Fitting a nanobody to a Paenibacillus carrier domain

How do you cover a patch of hydrophobic side chains when charged and polar groups lie right beside it? Burying the nonpolar surface is favorable, but any polar group that loses its water needs a new partner. That is the problem posed by a largely helical site on our target, a carrier domain-containing protein from Paenibacillus. Every structure and binding verdict here comes from computation, with no experiment behind it.

The target sequence: MNRDAIEHEIAGIIQNMLKLPFVDADTDLIGETGVLDSLTVMRLLAEIERRYDFTLDEDDLTLDSISSIKRLAEWVIHSKQAGQ

The starting nanobody: EVQLVESGGGLVEAGGSLRLSCVASGLTSRIKLMAWFRQVPGQEREFVSHIARIGGMTYYADSVKGRFTISRDNAKNAMYLQMNELKPDDTAVYYCAALVRYRDDPLSRDEYDFWGQGTQVTVSS

The predicted pose of the binder on its target:
Amino acid sequence: MNRDAIEHEIAGIIQNMLKLPFVDADTDLIGETGVLDSLTVMRLLAEIERRYDFTLDEDDLTLDSISSIKRLAEWVIHSKQAGQ
Amino acid sequence: EVQLVESGGGLVEAGGSLRLSCVASGLTSRIKLMAWFRQVPGQEREFVSHIARIGGMTYYADSVKGRFTISRDNAKNAMYLQMNELKPDDTAVYYCAALVRYRDDPLSRDEYDFWGQGTQVTVSS
């Protein structure tokens, strides 16, 4: 799996979902400068499960795992390999 | 599976407070989101608040913001709803609900996997 391609796809999902003019791998998702709230986190994770065709059931999914697009992409790659 | 049991309902005067509890049992490690809904007879269940497993992130319906506070105790597999400044319009059966998968519309009652039996809250004027 290509990490840069996954990062780009996730950025596109978030950009469309939140109607933001620009989102990239360095955009903060969670925290004081983050763009996501609880509702949008749930929707984002649902879309990721649907797009990559797997279930996000990892017990170690944390706020850190979704703190940035890079971290989320790493977690997606790890979860897909573990679920296979 | 997951079983949910609510408690803490009752009769209270307008302006008063109540604290609802919901205890989860069964395969509780699968729960992604817990929520409170409420239902007035003859109406559909309406979203009140939710709390996510991830970071305890919360969300509130506009009608209850600033008056209600949702919280969770992971060690007890319990969720709470602190209801302050209660109004007669808050009179309803309050239901605990849980999601074990991520959903597009967690404000919709149709998306929830498990439900409790409900607890009655009555606010008198």

Numbering runs sequentially along each chain, without an antibody scheme. Each variant is built on the best design so far, which we call the parent.

1. We begin with L33A and D104A, whose predicted effect on binding is about nil. In the binder's CDR1, alanine still meets target Met42. In CDR3, position 104 gives up its salt bridge to target Arg50 but also escapes the like charge of Glu47, so those effects may offset each other. The parent stays.

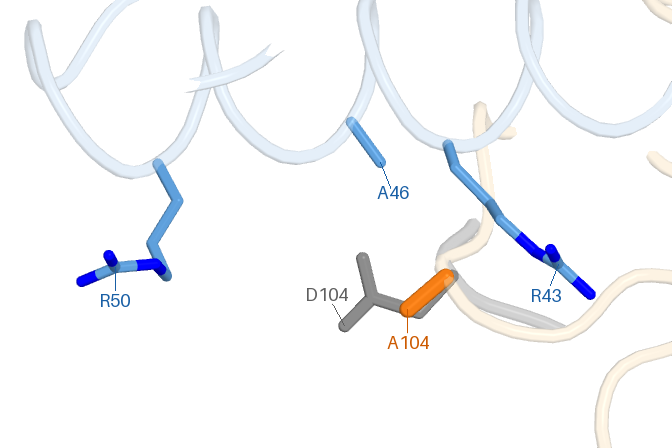
D104A near target Arg43, Ala46 and Arg50, with the old side chain gray, the new one orange and the target residues blue. Each close-up shows one of several predicted models, with close polar atoms joined by dashes; the text goes by what most predictions agree on, which may be fewer bonds.

2. A52Y with Y59F, against this target: unfavorable, by prediction. In the parent's CDR2, Ala52 grazes target Ser38 and Tyr59 rests on target Leu39. The variant cannot be placed reliably, so crowding by the new tyrosine is only a guess. We keep neither mutation.

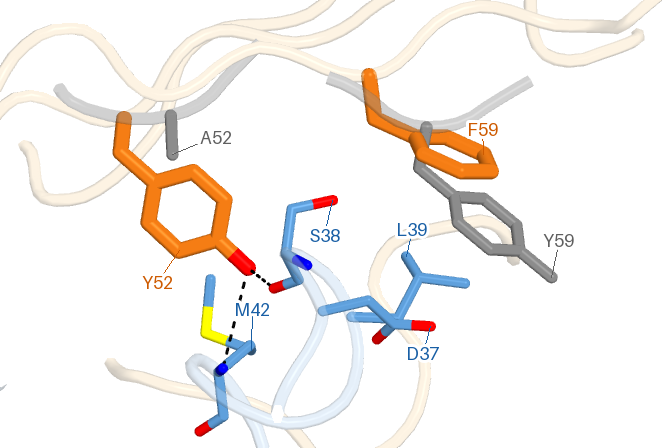
A52Y and Y59F beside target Asp37, Ser38, Leu39 and Met42.

3. Incorporating R103V is expected to boost affinity. At this CDR3 position, arginine and valine alike only brush target Met42, Arg43 and Ala46, so the contacts do not explain the gain. This variant becomes the parent.

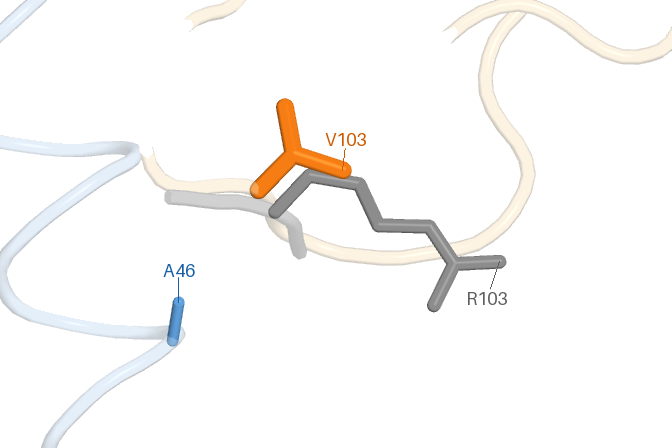
R103V beside target Ala46.

4. Next we evaluate M57Y with Y102F, which hurts modelled binding. Binder residue 57 keeps target Ser38 but trades Asp37 and Val41 for Leu63. Without its hydroxyl, binder residue 102 loses a hydrogen bond to target Glu58, while adding packing on Glu49. Binder Lys32 also loses its salt bridge to Glu58, and new backbone hydrogen bonds apparently fail to compensate.

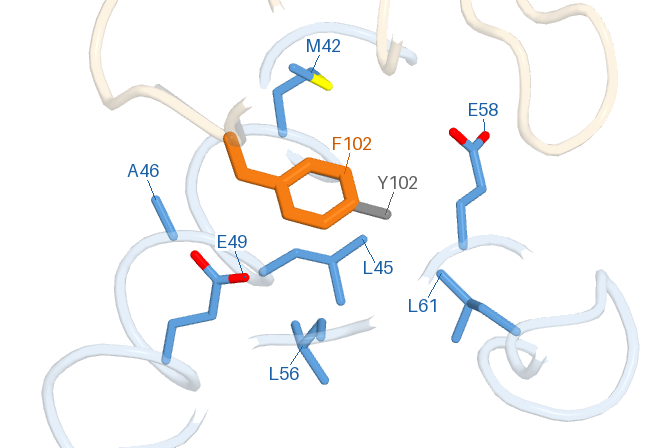
Y102F among target Met42, Leu45, Ala46, Glu49, Leu56 and Glu58.

5. Introduced together, L33V and R53K compromise predicted affinity. Valine keeps the contact with target Met42, and lysine forms a salt bridge with target Glu58, where arginine simply packed. These contacts offer no clear reason for the decline, but notice that a new salt bridge guarantees nothing.

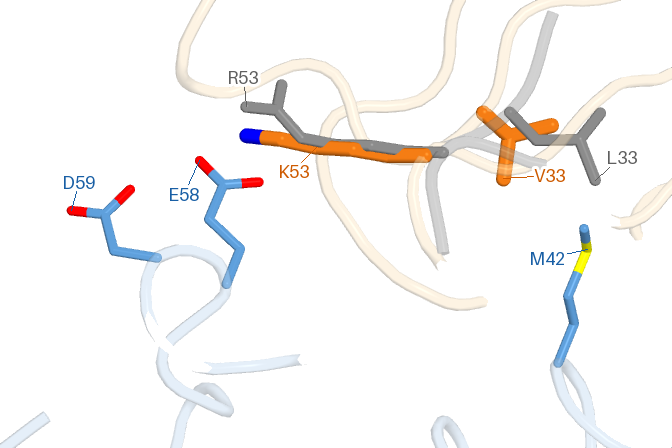
R53K and L33V with target Met42, Glu58 and Asp59.

6. For I54R with V103A, the computed effect is strongly unfavorable, and no dependable bound structure emerges. In the parent, Ile54 nestles against target Leu61, Leu63 and Ile66, whereas Val103 hardly reaches the target. Forcing a charge into that hydrophobic cluster is the likelier cause, though the pair is not separated.

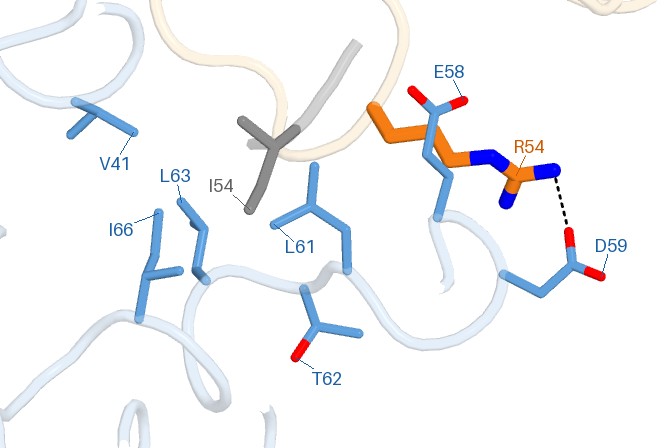
I54R facing target Val41, Leu61, Thr62, Leu63 and Ile66.

7. L33F with D104Y: predicted to be unfavorable. Phenylalanine still lies against target Met42. The tyrosine packs against target Ala46 and Glu47, with hydrogen bonds to Glu47 and, through backbone, Arg43. However, the salt bridge to target Arg50 disappears, as does that between binder Lys32 and target Glu58. Those losses, or the bulk at 33, may outweigh the gains.

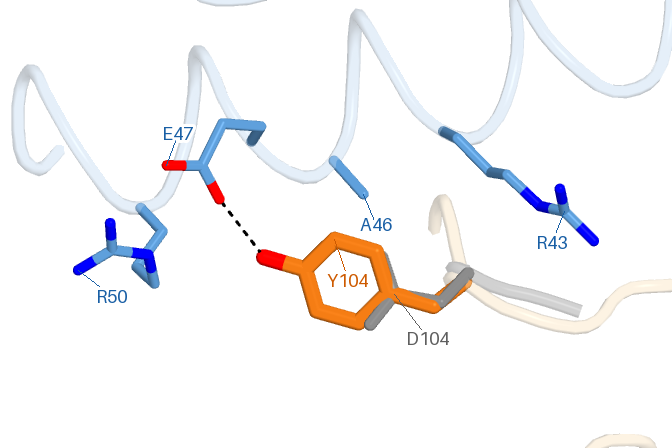
D104Y with target Arg43, Ala46, Glu47 and Arg50.

8. Adding L33A and S108D is predicted to raise affinity. Alanine retains target Met42, which binder Leu99 now also reaches, and binder Ala52 settles against target Ser38. A backbone hydrogen bond to that serine shifts from binder Thr58 to Tyr59. CDR3 position 108 makes no lasting contact before or after. A smaller residue 33 may let its neighbors close in, but neither mutation is tested alone. Both go forward.

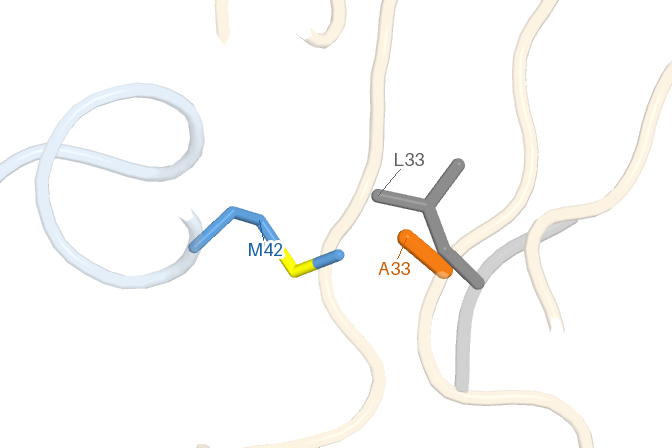
L33A next to target Met42.

9. We then evaluate A52M with L99Y, which hurts computed binding. Methionine extends from target Ser38 to Val41 and Met42, and the CDR3 tyrosine meets Met42 as leucine did. Meanwhile binder Ala33 loses Met42, and binder Ile54 loses target Leu63 and Ile66. The two larger side chains may prop the surfaces apart.

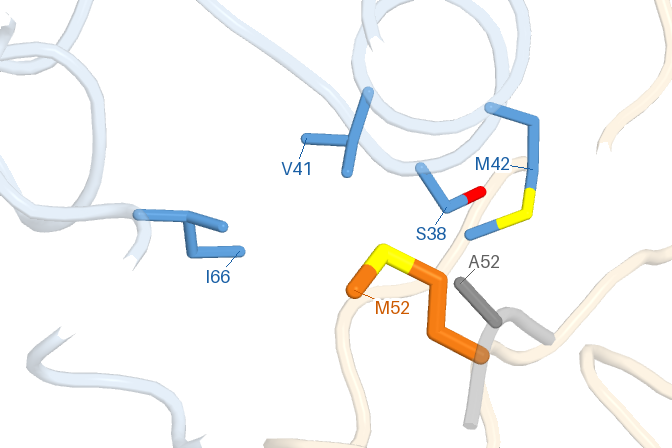
A52M with target Ser38, Val41, Met42 and Ile66.

10. Introduced alone, I54M gives a lower predicted affinity. Methionine preserves the contacts with target Leu61, Thr62 and Ile66 but lets go of Leu63. Being hydrophobic is apparently not enough here, and a flexible, unbranched chain may fill this patch less well.

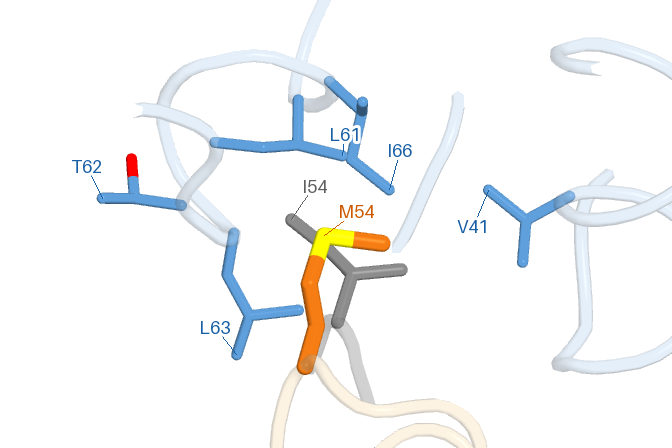
I54M against target Leu61, Thr62, Leu63 and Ile66.

11. The modelled effect of R30S with R53K is essentially null. Neither of the parent's arginines holds a stable contact with the target, nor does the new CDR1 serine. Lysine again forms a salt bridge to target Glu58, perhaps earning only what it costs to shed water. The parent is unchanged.

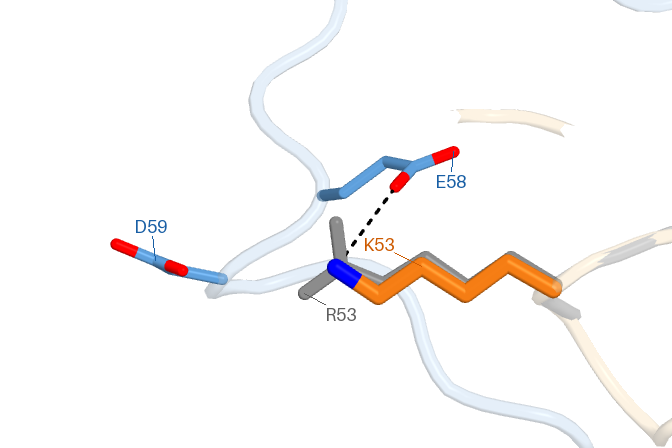
R53K near target Glu58 and Asp59.

12. H50Y with Y102L: unfavorable in the prediction. Binder His50 both hydrogen-bonds to target Ser38 and packs against it; tyrosine bonds to its backbone and packs only against Leu39. Leucine at 102 keeps target Met42, Leu45 and Ala46 and adds Glu49. Yet binder Ala33, Ala52 and Ile54 each lose packing, suggesting a disturbance that spreads across the interface.

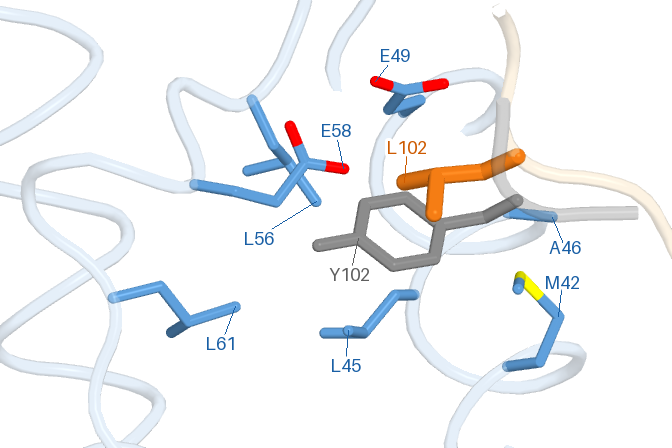
Y102L with target Met42, Leu45, Ala46 and Glu49.

13. Incorporating I54F and L107Q is expected to leave affinity about the same. Phenylalanine covers target Leu61, Thr62, Leu63 and Ile66, just as isoleucine does, and glutamine in CDR3 keeps leucine's contact with target Leu39. Preserved packing plausibly explains the tolerance. We stay with the parent.

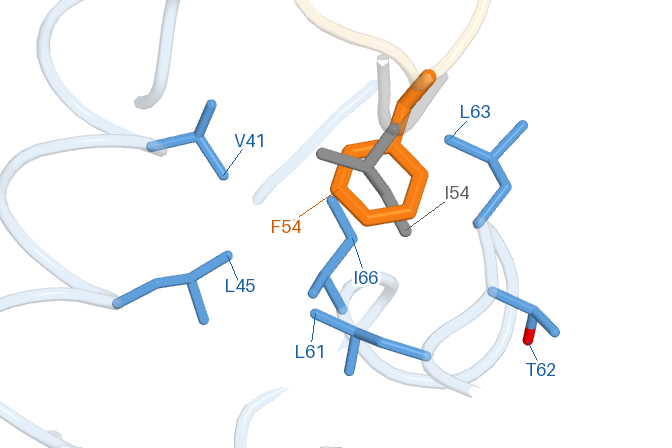
I54F against target Leu61, Thr62, Leu63 and Ile66.

14. Now we evaluate Y59V with Y102F, which hurts predicted binding. Valine maintains both the backbone hydrogen bond to target Ser38 and the contact with Leu39. Phenylalanine keeps tyrosine's partners and adds target Glu49 and Leu56. The contacts leave this result unexplained.

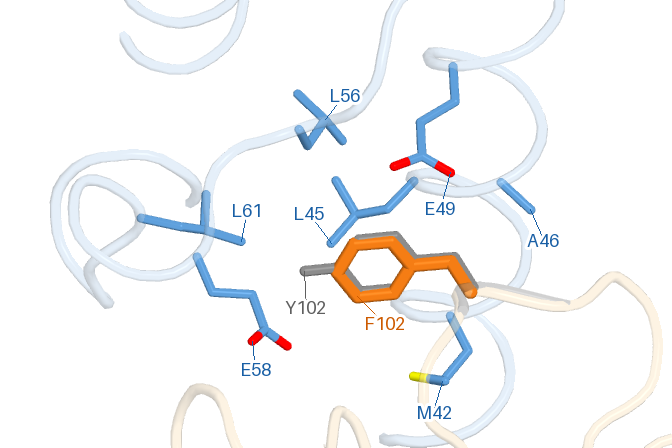
Y102F beside target Met42, Leu45, Ala46, Glu49 and Leu56.

15. Introduced into CDR2, A52I and R53L give an improved computed affinity. Isoleucine reaches beyond target Ser38 to Val41 and Met42, while position 53 remains without a lasting contact. The backbone hydrogen bond to Ser38 returns to binder Thr58, although binder His50 releases target Leu39 and binder Leu99 releases Met42. Methionine at 52 reached the same residues, so isoleucine's compact shape may matter, but the companion mutations differ too. Both mutations enter the parent.

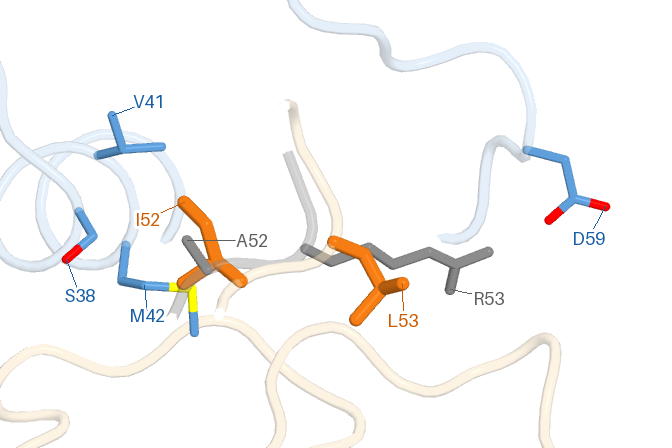
A52I and R53L with target Ser38, Val41, Met42 and Asp59.

16. For Y59L with V103E, the predicted effect is unfavorable. Binder residue 59 leaves target Leu39 and merely skims Ser38. Binder Leu107 also loses Leu39, and binder Thr58 loses its hydrogen bond. Glutamate at 103 is as peripheral as valine, so uncovering Leu39 looks the likelier cause, though the charge may contribute.

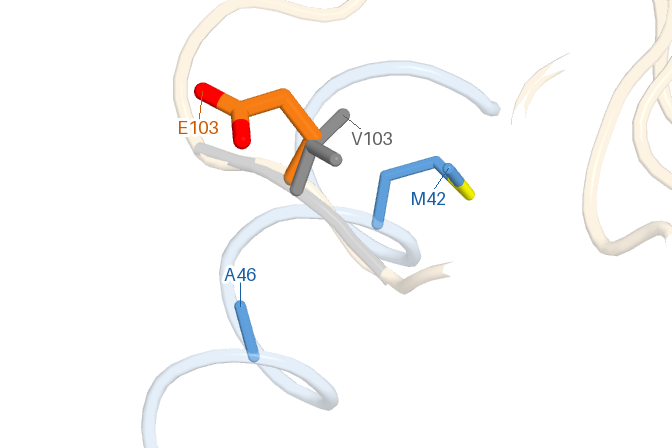
V103E near target Met42 and Ala46.

17. A33P against this target: strongly unfavorable, as modelled. Proline touches target Met42 as alanine does, and binder Leu53 gains contact with target Glu58, so lost contacts cannot account for it. Proline restricts the backbone and removes an amide hydrogen, which may strain CDR1.

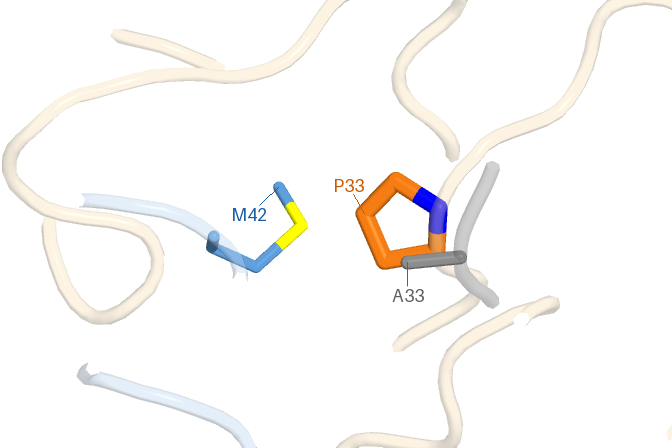
A33P next to target Met42.

18. Incorporating M57S is predicted to reduce affinity sharply. In the parent, this CDR2 methionine spans target Ile30, Asp37, Ser38 and Val41, whereas serine reaches only Ser38. A short polar side chain probably leaves that surface exposed, and binder Ile54's added contact with target Thr62 does not make up for it.

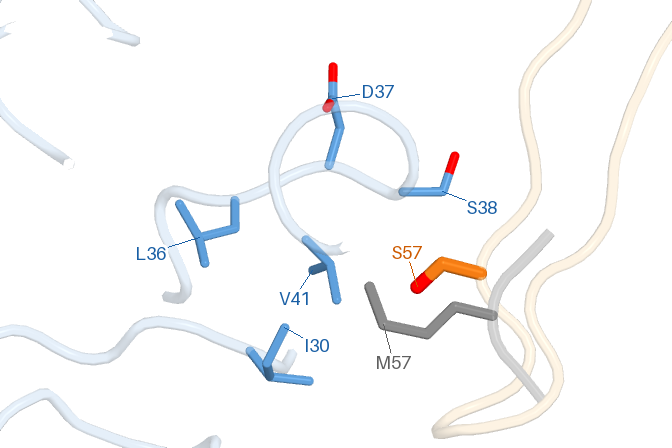
M57S with target Ile30, Leu36, Asp37, Ser38 and Val41.

The best design is variant 15, carrying L33A, A52I, R53L, R103V and S108D. Its predicted binding is far better than the start's, with moderate confidence in the modelled interface.

Its sequence: EVQLVESGGGLVEAGGSLRLSCVASGLTSRIKAMAWFRQVPGQEREFVSHIILIGGMTYYADSVKGRFTISRDNAKNAMYLQMNELKPDDTAVYYCAALVRYVDDPLDRDEYDFWGQGTQVTVSS

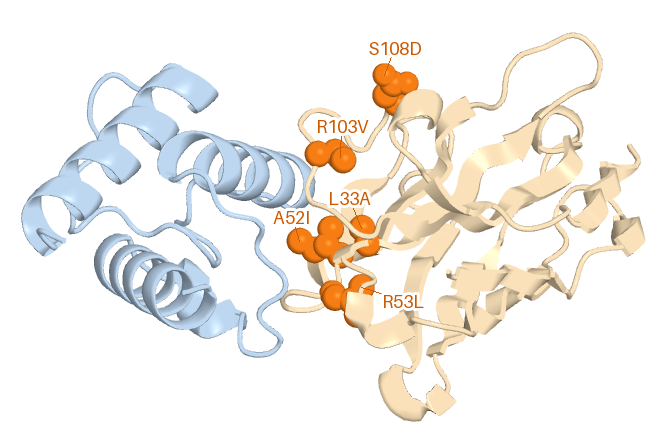
The final complex, with the target pale blue, the binder pale orange and side chains that differ from the start as orange spheres.

So what does this target want? The predictions favor well-fitted hydrophobic side chains in the binder's CDR2: isoleucine at 52 against target Val41 and Met42, isoleucine or perhaps phenylalanine at 54 against target Leu61, Leu63 and Ile66, and a long methionine at 57. Binder His50 and the Thr58 backbone provide hydrogen bonds for target Ser38. Binder Tyr59 covers target Leu39, and binder Tyr102 covers target Met42, Leu45 and Ala46; every variant replacing either tyrosine fares worse, though always alongside another mutation.

The predictions also favor alanine at binder position 33, in the company of Asp108, and valine over arginine at 103. Salt bridges to target Arg50 or Glu58 bring no consistent advantage. What the models most discourage is proline at 33, shortening 57 to serine and, probably, a charge at 54, with a further caution against adding bulk at 52 and 99 together.